# Refining a minibinder against a cyanobacterial DUF5615 protein

The target is a DUF5615 domain-containing protein from Cyanophyceae: MNRSTGSRASDAEQLVYAVSQGRALVTHNRSDFEGLVQNYFSAGKTHYGVILAVRRPPQQVAKRLLAIVNHVTADELQNQVRYI

The starting design is an 82-residue minibinder: MAKFEEEEEEEETIAAFLKKVKKSKPKKSPKEKVKKWLKKAAGGGGEEEAAAAVAAAVAAATQPVSDNTITLDIDKFKSILS

Co-folded model of the target and the binder:
């Protein structure tokens, strides 16, 4: 019945999960994750990249992710914020 | 009583789209499936076919965590495209 869009984890928990997996986080929730990333920076905590994606057709989001992957290594994305 | 701030956006989220892409069978490795898509896409008209192949690669390298958020394994994504 309910496959509705709902966060099962808070935005903070989602970032912690991505970090635990050593993965970049890609999200449409720009302002919430900007704040979380600022907190990581201030606390000296490590993340593996946060990509803030504009709401656009998902095929275009995927294309922009490809562009990032072609331009940066995982190391270069570490502790970085990118906008797409 | 869960309250969600999510608006009824018209655009499908990347997480929902990639779940659809992942539901395609068969159970072959994602790398081989993406290569098949890339070869098929390369036979035709460029951007649409390339976009589909890219979506398949992204789907293979990601894990959704919510409707608006996915994780992405950069090294896996690169390896699928190599």
């Amino acid at each position: 019945m309910n496959r509705s869009t709902g966060s099962r984890a808070s935005d903070a928990e989602q970032l912690v999960y991505a970090v635990s997996q050593g993965r970049a986080l890609v999200t449409h929730n720009r302002s919430d994750f900007e704040g979380l990333v600022q907190n990581y920076f201030s606390a000296g905590k490590t993340h593996y990249g946060v990509i803030l994606a504009v709401r656009r057709p998902p095929q275009q989001v995927a294309k922009r992710l490809l562009a990032i992957v072609n331009h940066v290594t995982a190391d270069e994305l570490q502790n970085q914020v990118r906008y797409i | 009583m869960a309250k969600f701030e999510e608006e009824e956006e018209e655009e499908e989220t990347i997480a929902a789209f990639l779940k659809k892409v992942k539901k395609s069978k068969p159970k072959k490795s994602p790398k081989e499936k993406v290569k098949k898509w890339l070869k098929k896409a390369a036979g035709g008209g460029g951007e649409e076919e390339a976009a589909a192949a890219v979506a398949a690669a992204v789907a293979a390298a990601t894990q959704p965590v919510s409707d608006n958020t996915i994780t992405l394994d950069i090294d896996k994504f690169k390896s699928i495209l190599s």

The binder's second strand pairs with the target backbone at Ala24 and Val26. Its helices cover a largely nonpolar target surface that includes Pro58, Ala62, Leu65, Leu66 and Val69, while its first strand meets target Gln14 and Tyr17. All structures and effects on binding described here are computed, not measured. Each step makes substitutions in the parent sequence, the best binder design up to that point.

## Step 1: T71V

Binder Thr71, in the second strand, touches target Tyr17, Ala18 and Arg23 and hydrogen-bonds to the arginine. The T71V variant is predicted to bind on par with the parent sequence, which stays. Similarly shaped valine keeps the packing without the hydrogen bond, and a new salt bridge from binder Asp73 to target Arg23 may compensate.

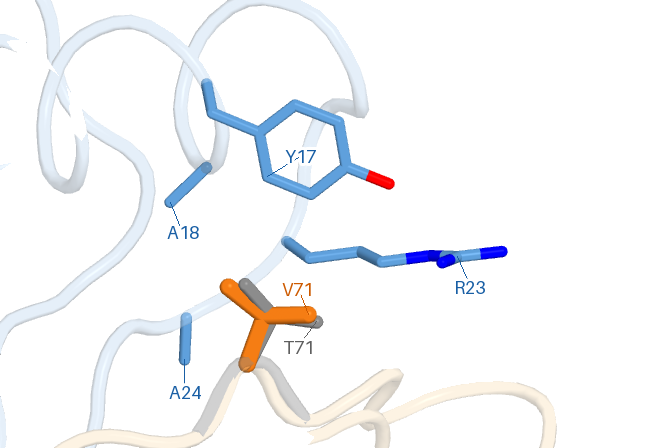
T71V near target Tyr17, Ala18 and Arg23, with the old side chain gray, the new one orange and target residues blue. These views use one predicted model apiece and draw its polar contacts as dashes; the discussion ignores those that don't recur across predictions.

## Step 2: E6S + E12A + V65I + I70T

Binder Ile70 pairs with and packs against target Val26, and binder Val65 rests on target Gln14 and Tyr17. The binder's Glu12 only grazes the target, and its Glu6 makes no lasting contact. For this variant, we'd expect much weaker binding, so the parent stays.

The pose shifts, and binder Thr13 and Ile14 lose contacts with target His28. Binder Thr70 keeps the strand pairing but not the packing, making this smaller, polar side chain a plausible culprit.

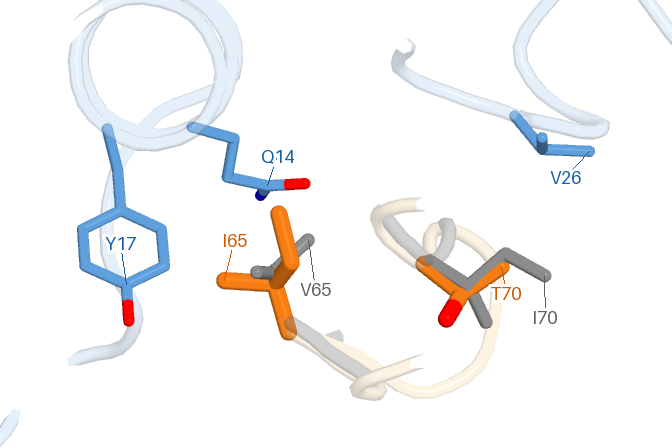
I70T and V65I with target Gln14, Tyr17 and Val26.

## Step 3: I14A + E47D + L72E + I74Q

Binder Ile14 packs against target His28, Pro58 and Val61, and binder Glu47 forms a salt bridge with target Lys63. The binder's Leu72 touches target Val26, and its Ile74 touches target Ala74 and Leu77. In silico, this set should lower affinity sharply, and it is discarded. No reliable pose emerges, perhaps because nonpolar patches now face charged, polar or shortened side chains.

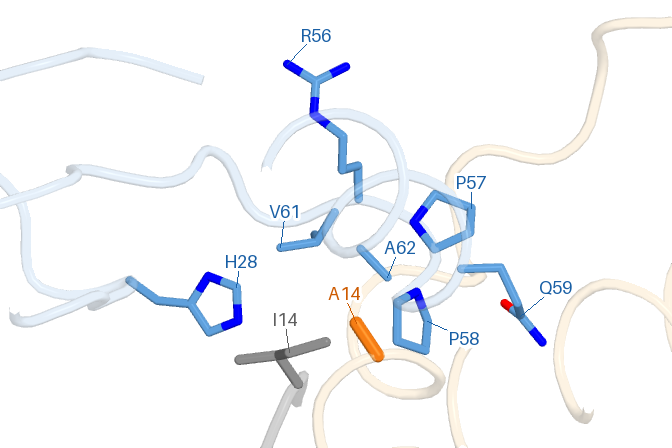
I14A, laid onto the earlier design's pose, near target His28, Pro58 and Val61.

## Step 4: E47M + A55D + L72V + F77V

Besides binder Glu47 and Leu72, this changes the non-contacting Ala55 and the helical Phe77, which covers target Leu65, Leu66 and Val69. When you put these into the binder, predicted affinity falls steeply, so the parent remains. The complex cannot be placed with confidence. Losing the aromatic ring could leave a hydrophobic gap, although no substitution is isolated.

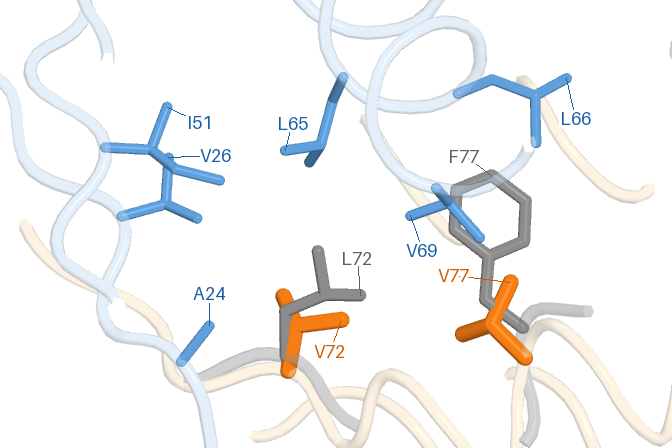
L72V and F77V with target Val26, Leu65, Leu66 and Val69.

## Step 5: E6T + E9M + I14F + S66K

Binder Ile14 sits against target His28, Pro58 and Val61, and binder Ser66 hydrogen-bonds to target Gln14. Neither binder glutamate has a steady contact. This variant is predicted to bind more weakly than the parent and is dropped.

Binder Phe14 reaches further, to target Ala62 and Leu65, but loses the backbone hydrogen bond to target His28; binder Lys66 merely touches the glutamine. The ring may displace its neighbors, since binder Glu11 and Thr13 also lose contacts.

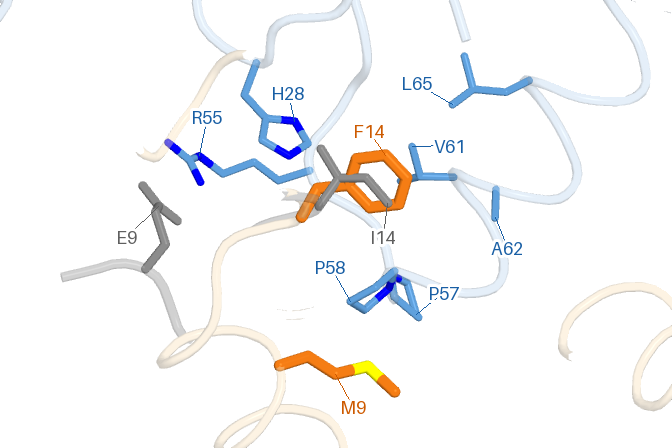
I14F and E9M with target His28, Pro58, Val61, Ala62 and Leu65.

## Step 6: F4Y + E6Q + I14V + I70V

Binder Phe4 and Glu6 lie outside the interface, whereas its Ile14 and Ile70 contact target Val61 and Val26, among others. We'd expect binding far weaker than that of the parent, which is retained. The pose becomes uncertain. Each valine removes just one carbon, suggesting that one or both sites need a close fit.

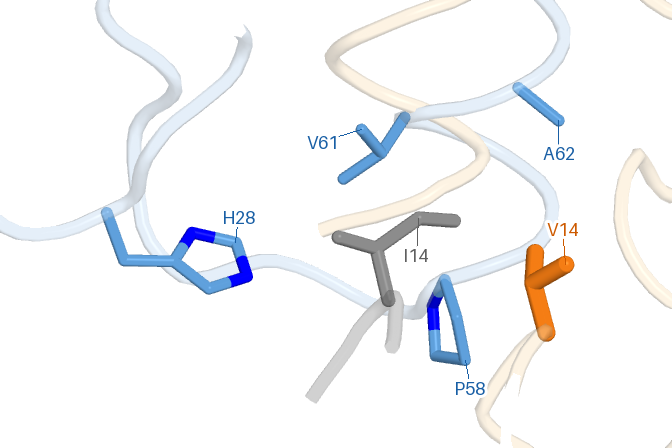
I14V, laid onto the earlier design's pose, near target His28, Pro58 and Val61.

## Step 7: E11N + V58L + Q63E + I74V

Binder Glu11 lies against target Arg56 and Pro57, and binder Val58 against target Ala62. The binder's Gln63 brushes target Tyr17 and Arg23, while its Ile74 touches target Ala74 and Leu77. In silico, these substitutions should raise affinity, and the variant becomes the parent sequence.

Binder Asn11 hydrogen-bonds to the backbone of target Arg55, and binder Leu58 extends to target Leu65. The negative charge of binder Glu63 pairs with target Arg23, alongside a hydrogen bond to target Tyr17. Binder Val74 trades target Leu77 for Val69, and binder Leu81 leaves target Leu66. Any of the added contacts could contribute to the gain.

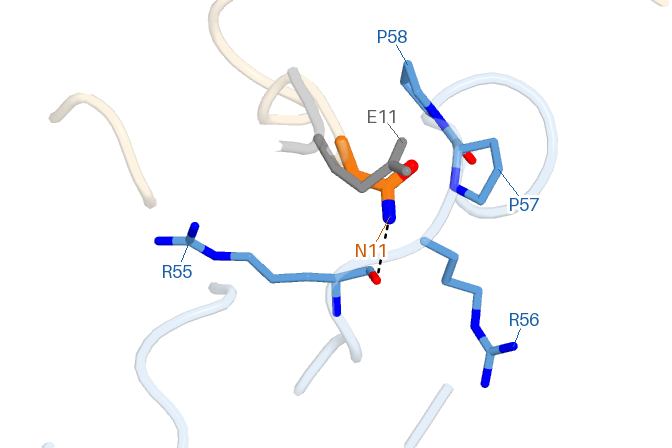
E11N beside target Arg55, Arg56 and Pro57.

## Step 8: L72G

Binder Leu72 pairs with the backbone of target Ala24 and packs against target Val26. When you put in glycine, predicted affinity holds, and the parent stays. The strand pairing survives, although the packing disappears and binder Asn11 and Thr71 lose hydrogen bonds. The backbone seems to matter more here than the side chain.

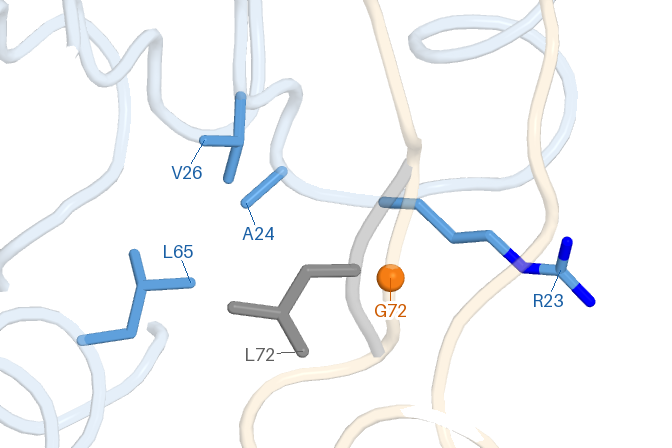
L72G near target Ala24, Val26 and Leu65.

## Step 9: N11R + L58E + D67L + V74I

Binder Asn11 meets target Arg55 and Arg56, binder Leu58 covers target Ala62 and Leu65, and binder Val74 touches target Val69 and Ala74. The binder's Asp67 has no stable partner. This variant is expected to bind far more weakly and is set aside.

No dependable pose is found. Since isoleucine occupied binder position 74 originally, likelier causes are an arginine placed beside target arginines and a glutamate placed on a hydrophobic surface.

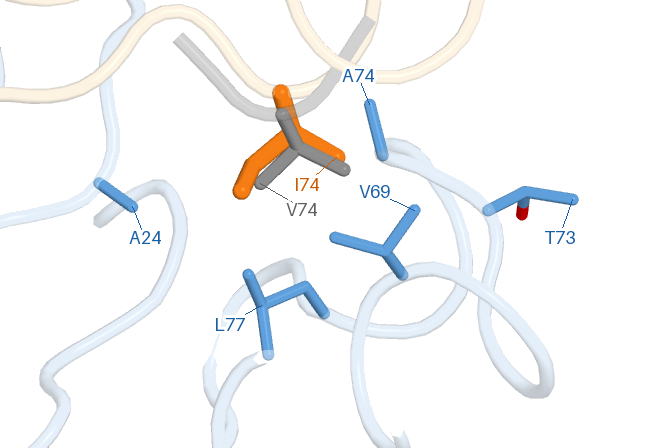
V74I near target Val69, Ala74 and Leu77.

## Step 10: S66G

Binder Ser66, in the first strand, hydrogen-bonds to target Gln14. For S66G, we'd expect binding on par with the parent, which is kept. Glycine scarcely reaches the glutamine, so that hydrogen bond appears dispensable.

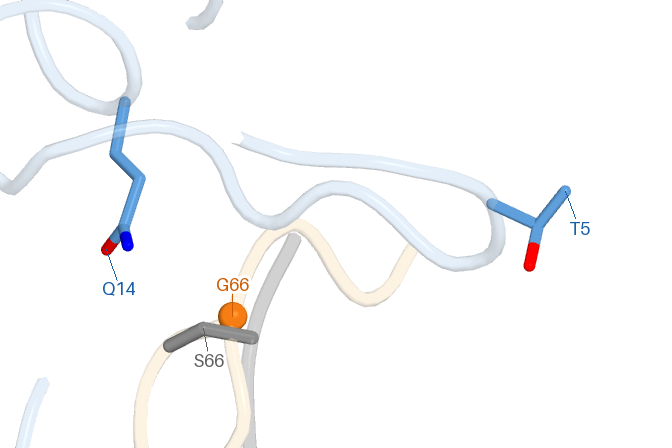
S66G with target Thr5 and Gln14.

## Step 11: T13S + W37L + S66G + S82Q

Binder Thr13 rests on target His28 and binder Ser66 bonds to target Gln14, while the binder's Trp37 and Ser82 have no lasting contacts. In silico, this combination should raise affinity, and all of it is carried forward.

The contacts do not explain why: binder Ser13 and Gly66 only skim the target, and binder Asn11 loses its hydrogen bond. S66G was neutral alone, so the other substitutions probably contribute.

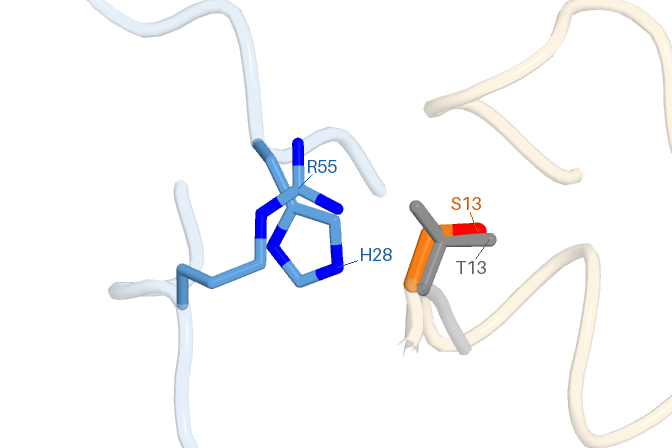
T13S beside target His28 and Arg55.

## Step 12: E12S + E63Y + D67A + T69L

Binder Glu12 touches target Pro58, binder Glu63 engages target Tyr17 and Arg23, and binder Asp67 grazes target Arg8. In the second strand, binder Thr69 hydrogen-bonds to target Gln14 and Thr27. When you make these substitutions, predicted affinity plunges, so the parent stands. The pose is unresolved, plausibly because leucine cannot replace the threonine's hydrogen bonds and tyrosine cannot form a salt bridge.

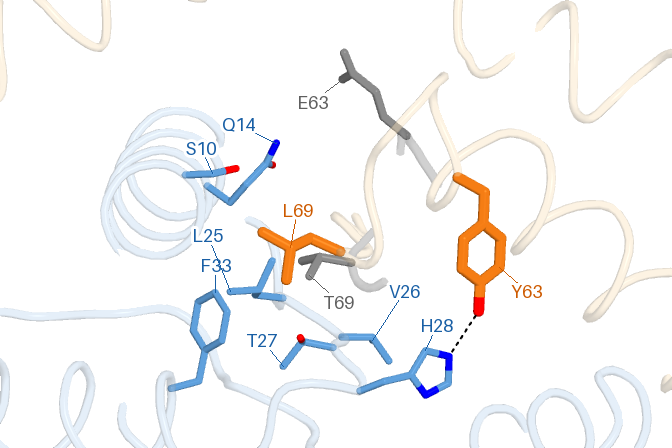
T69L and E63Y, with target Gln14, Leu25 and Thr27 among the residues drawn.

## Step 13: A56V

Binder Ala56 lies in the fourth helix without a steady target contact. The A56V variant is predicted to bind more strongly, and it becomes the parent sequence. Valine makes no lasting contact either, so any benefit is probably indirect, perhaps through packing within the binder.

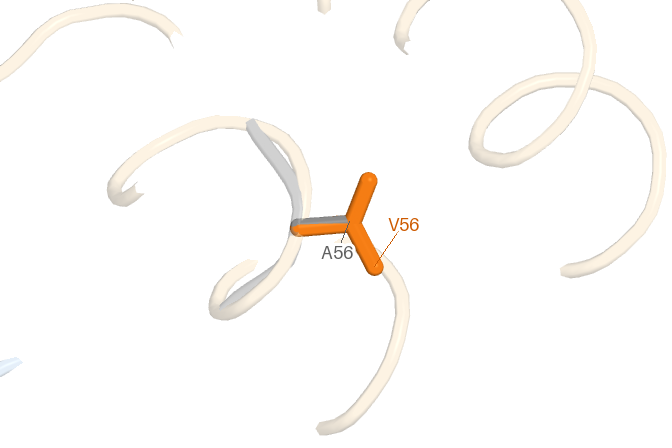
A56V, with no target residue close enough to be drawn.

## Step 14: L58M + G66N + D67W + L72V

Binder Leu58 covers target Ala62 and Leu65, and binder Gly66 skims target Gln14. The binder's Asp67 now forms a salt bridge with target Arg8, and its Leu72 touches target Val26. We'd expect much weaker binding, and the parent is retained.

The placement is unreliable. Tryptophan removes a charge pair and adds bulk, which may be responsible. Lost packing at binder position 72 is a poor explanation, since glycine was tolerated there.

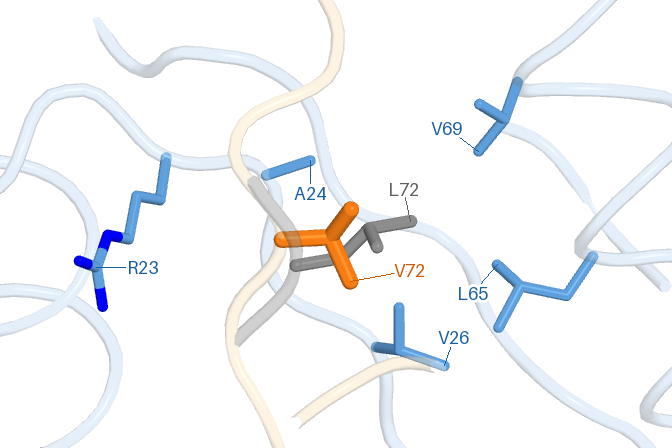
L72V near target Ala24, Val26 and Leu65.

## Step 15: T62S

Binder Thr62, in the first strand, has no persistent target contact. In silico, T62S should not alter affinity, and the parent stays. Serine also stays clear of the target, so the missing methyl group apparently matters little.

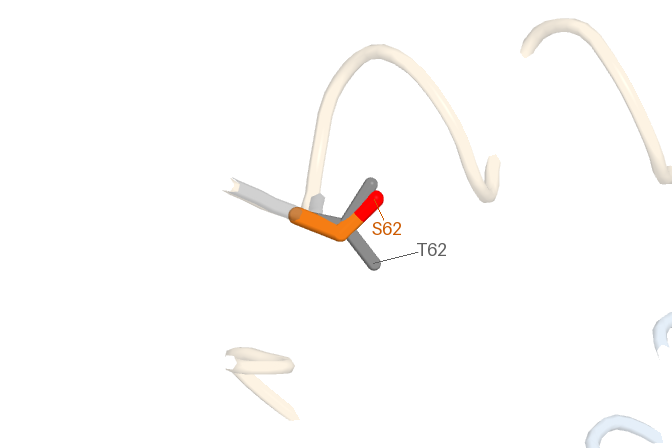
T62S, with no target residue near enough to show.

## Step 16: N11D + E63D + D73L + D75N

Binder Asn11 contacts target Arg55, Arg56 and Pro57. The binder's Glu63 and Asp73 both meet target Arg23, and its Asp75 brushes target Ala74. When you introduce this set, predicted affinity drops sharply, and it is discarded. No trustworthy pose results. Shortening one acidic side chain and removing another may leave target Arg23 poorly partnered.

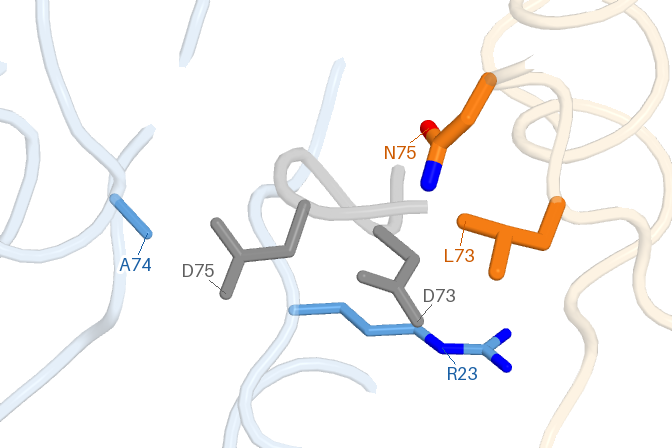
D73L and D75N, laid onto the earlier design's pose, with target Arg23 and Ala74.

## Step 17: V54A + N68F + I70L + L72I

Binder Val54 packs against target Ala62 and Leu66, and binder Asn68 hydrogen-bonds to target Thr27, His28, Asn29 and Arg55. The binder's Ile70 and Leu72 flank target Val26. This variant is predicted to bind far more weakly, so the parent remains. Its pose is in doubt. Phenylalanine cannot supply asparagine's side-chain hydrogen bonds, though the altered nonpolar packing could matter too.

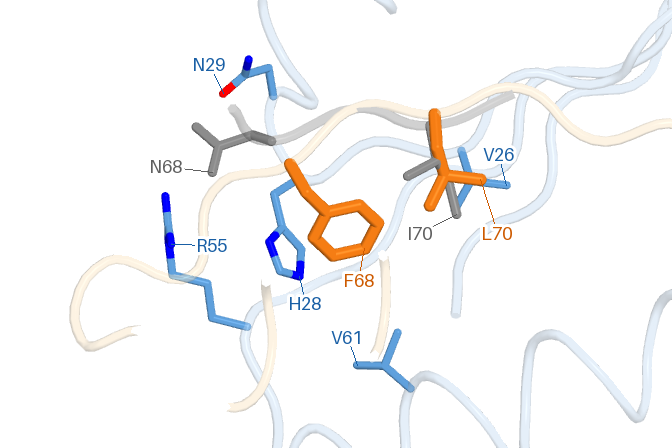
N68F and I70L with target Val26, His28, Asn29 and Arg55.

## Step 18: T71V

In the current parent, binder Thr71 still touches target Tyr17 and Ala18 and hydrogen-bonds to target Arg23. For T71V, we'd expect binding on par with the parent, which stays. As in step 1, valine preserves the packing, suggesting that shape counts for more than the hydroxyl.

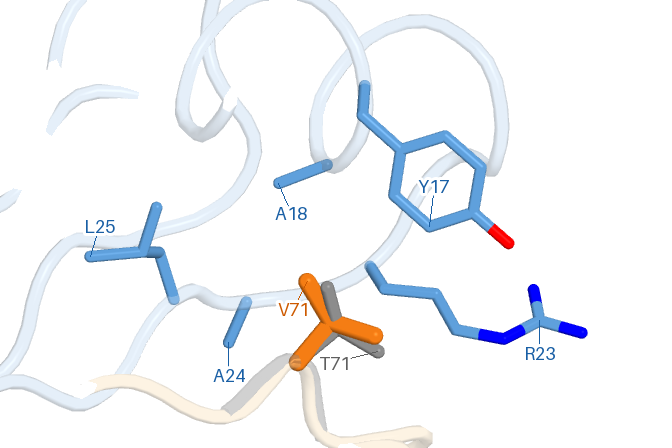
T71V with target Tyr17, Ala18 and Arg23.

## What this target wants from a binder

The best design comes from step 13 and carries E11N + T13S + W37L + A56V + V58L + Q63E + S66G + I74V + S82Q: MAKFEEEEEENESIAAFLKKVKKSKPKKSPKEKVKKLLKKAAGGGGEEEAAAAVAVALAAATEPVGDNTITLDVDKFKSILQ

It is predicted to bind far more strongly than the starting design, with a confidently modelled interface.

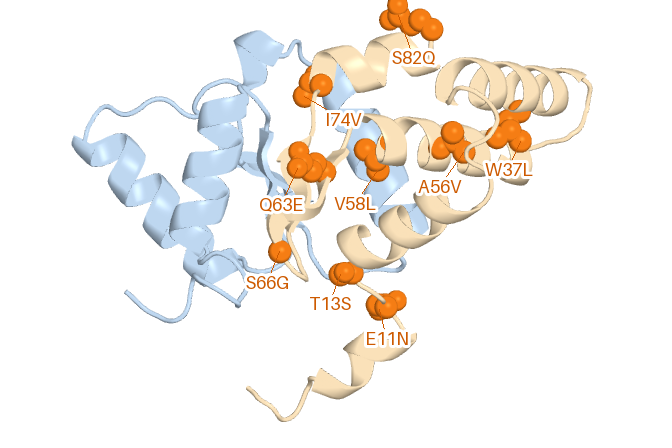
The final complex, with the target pale blue, the binder pale orange and side chains that differ from the start as orange spheres.

The predictions favor a binder strand paired with target Ala24 and Val26, with binder Ile70 providing nonpolar packing and its Asn68 and Thr69 supplying hydrogen bonds. They favor hydrophobic side chains at binder Ile14, Phe17, Val54, Leu58, Val74 and Phe77, covering the target surface from Pro58 to Ala74. Around this core, acidic binder Glu63 and Asp67 suit target Arg23 and Arg8, and neutral binder Asn11 suits the target loop at Arg55.

Binder positions 62, 66, 71 and 72 each tolerate the single substitution tested. The predictions disfavor sets that resize binder Ile14, replace its Ile70, put charge on hydrophobic patches or swap its hydrogen-bonding Asn68 and Thr69 for large nonpolar residues. Because those substitutions came in groups, each individual warning remains an inference.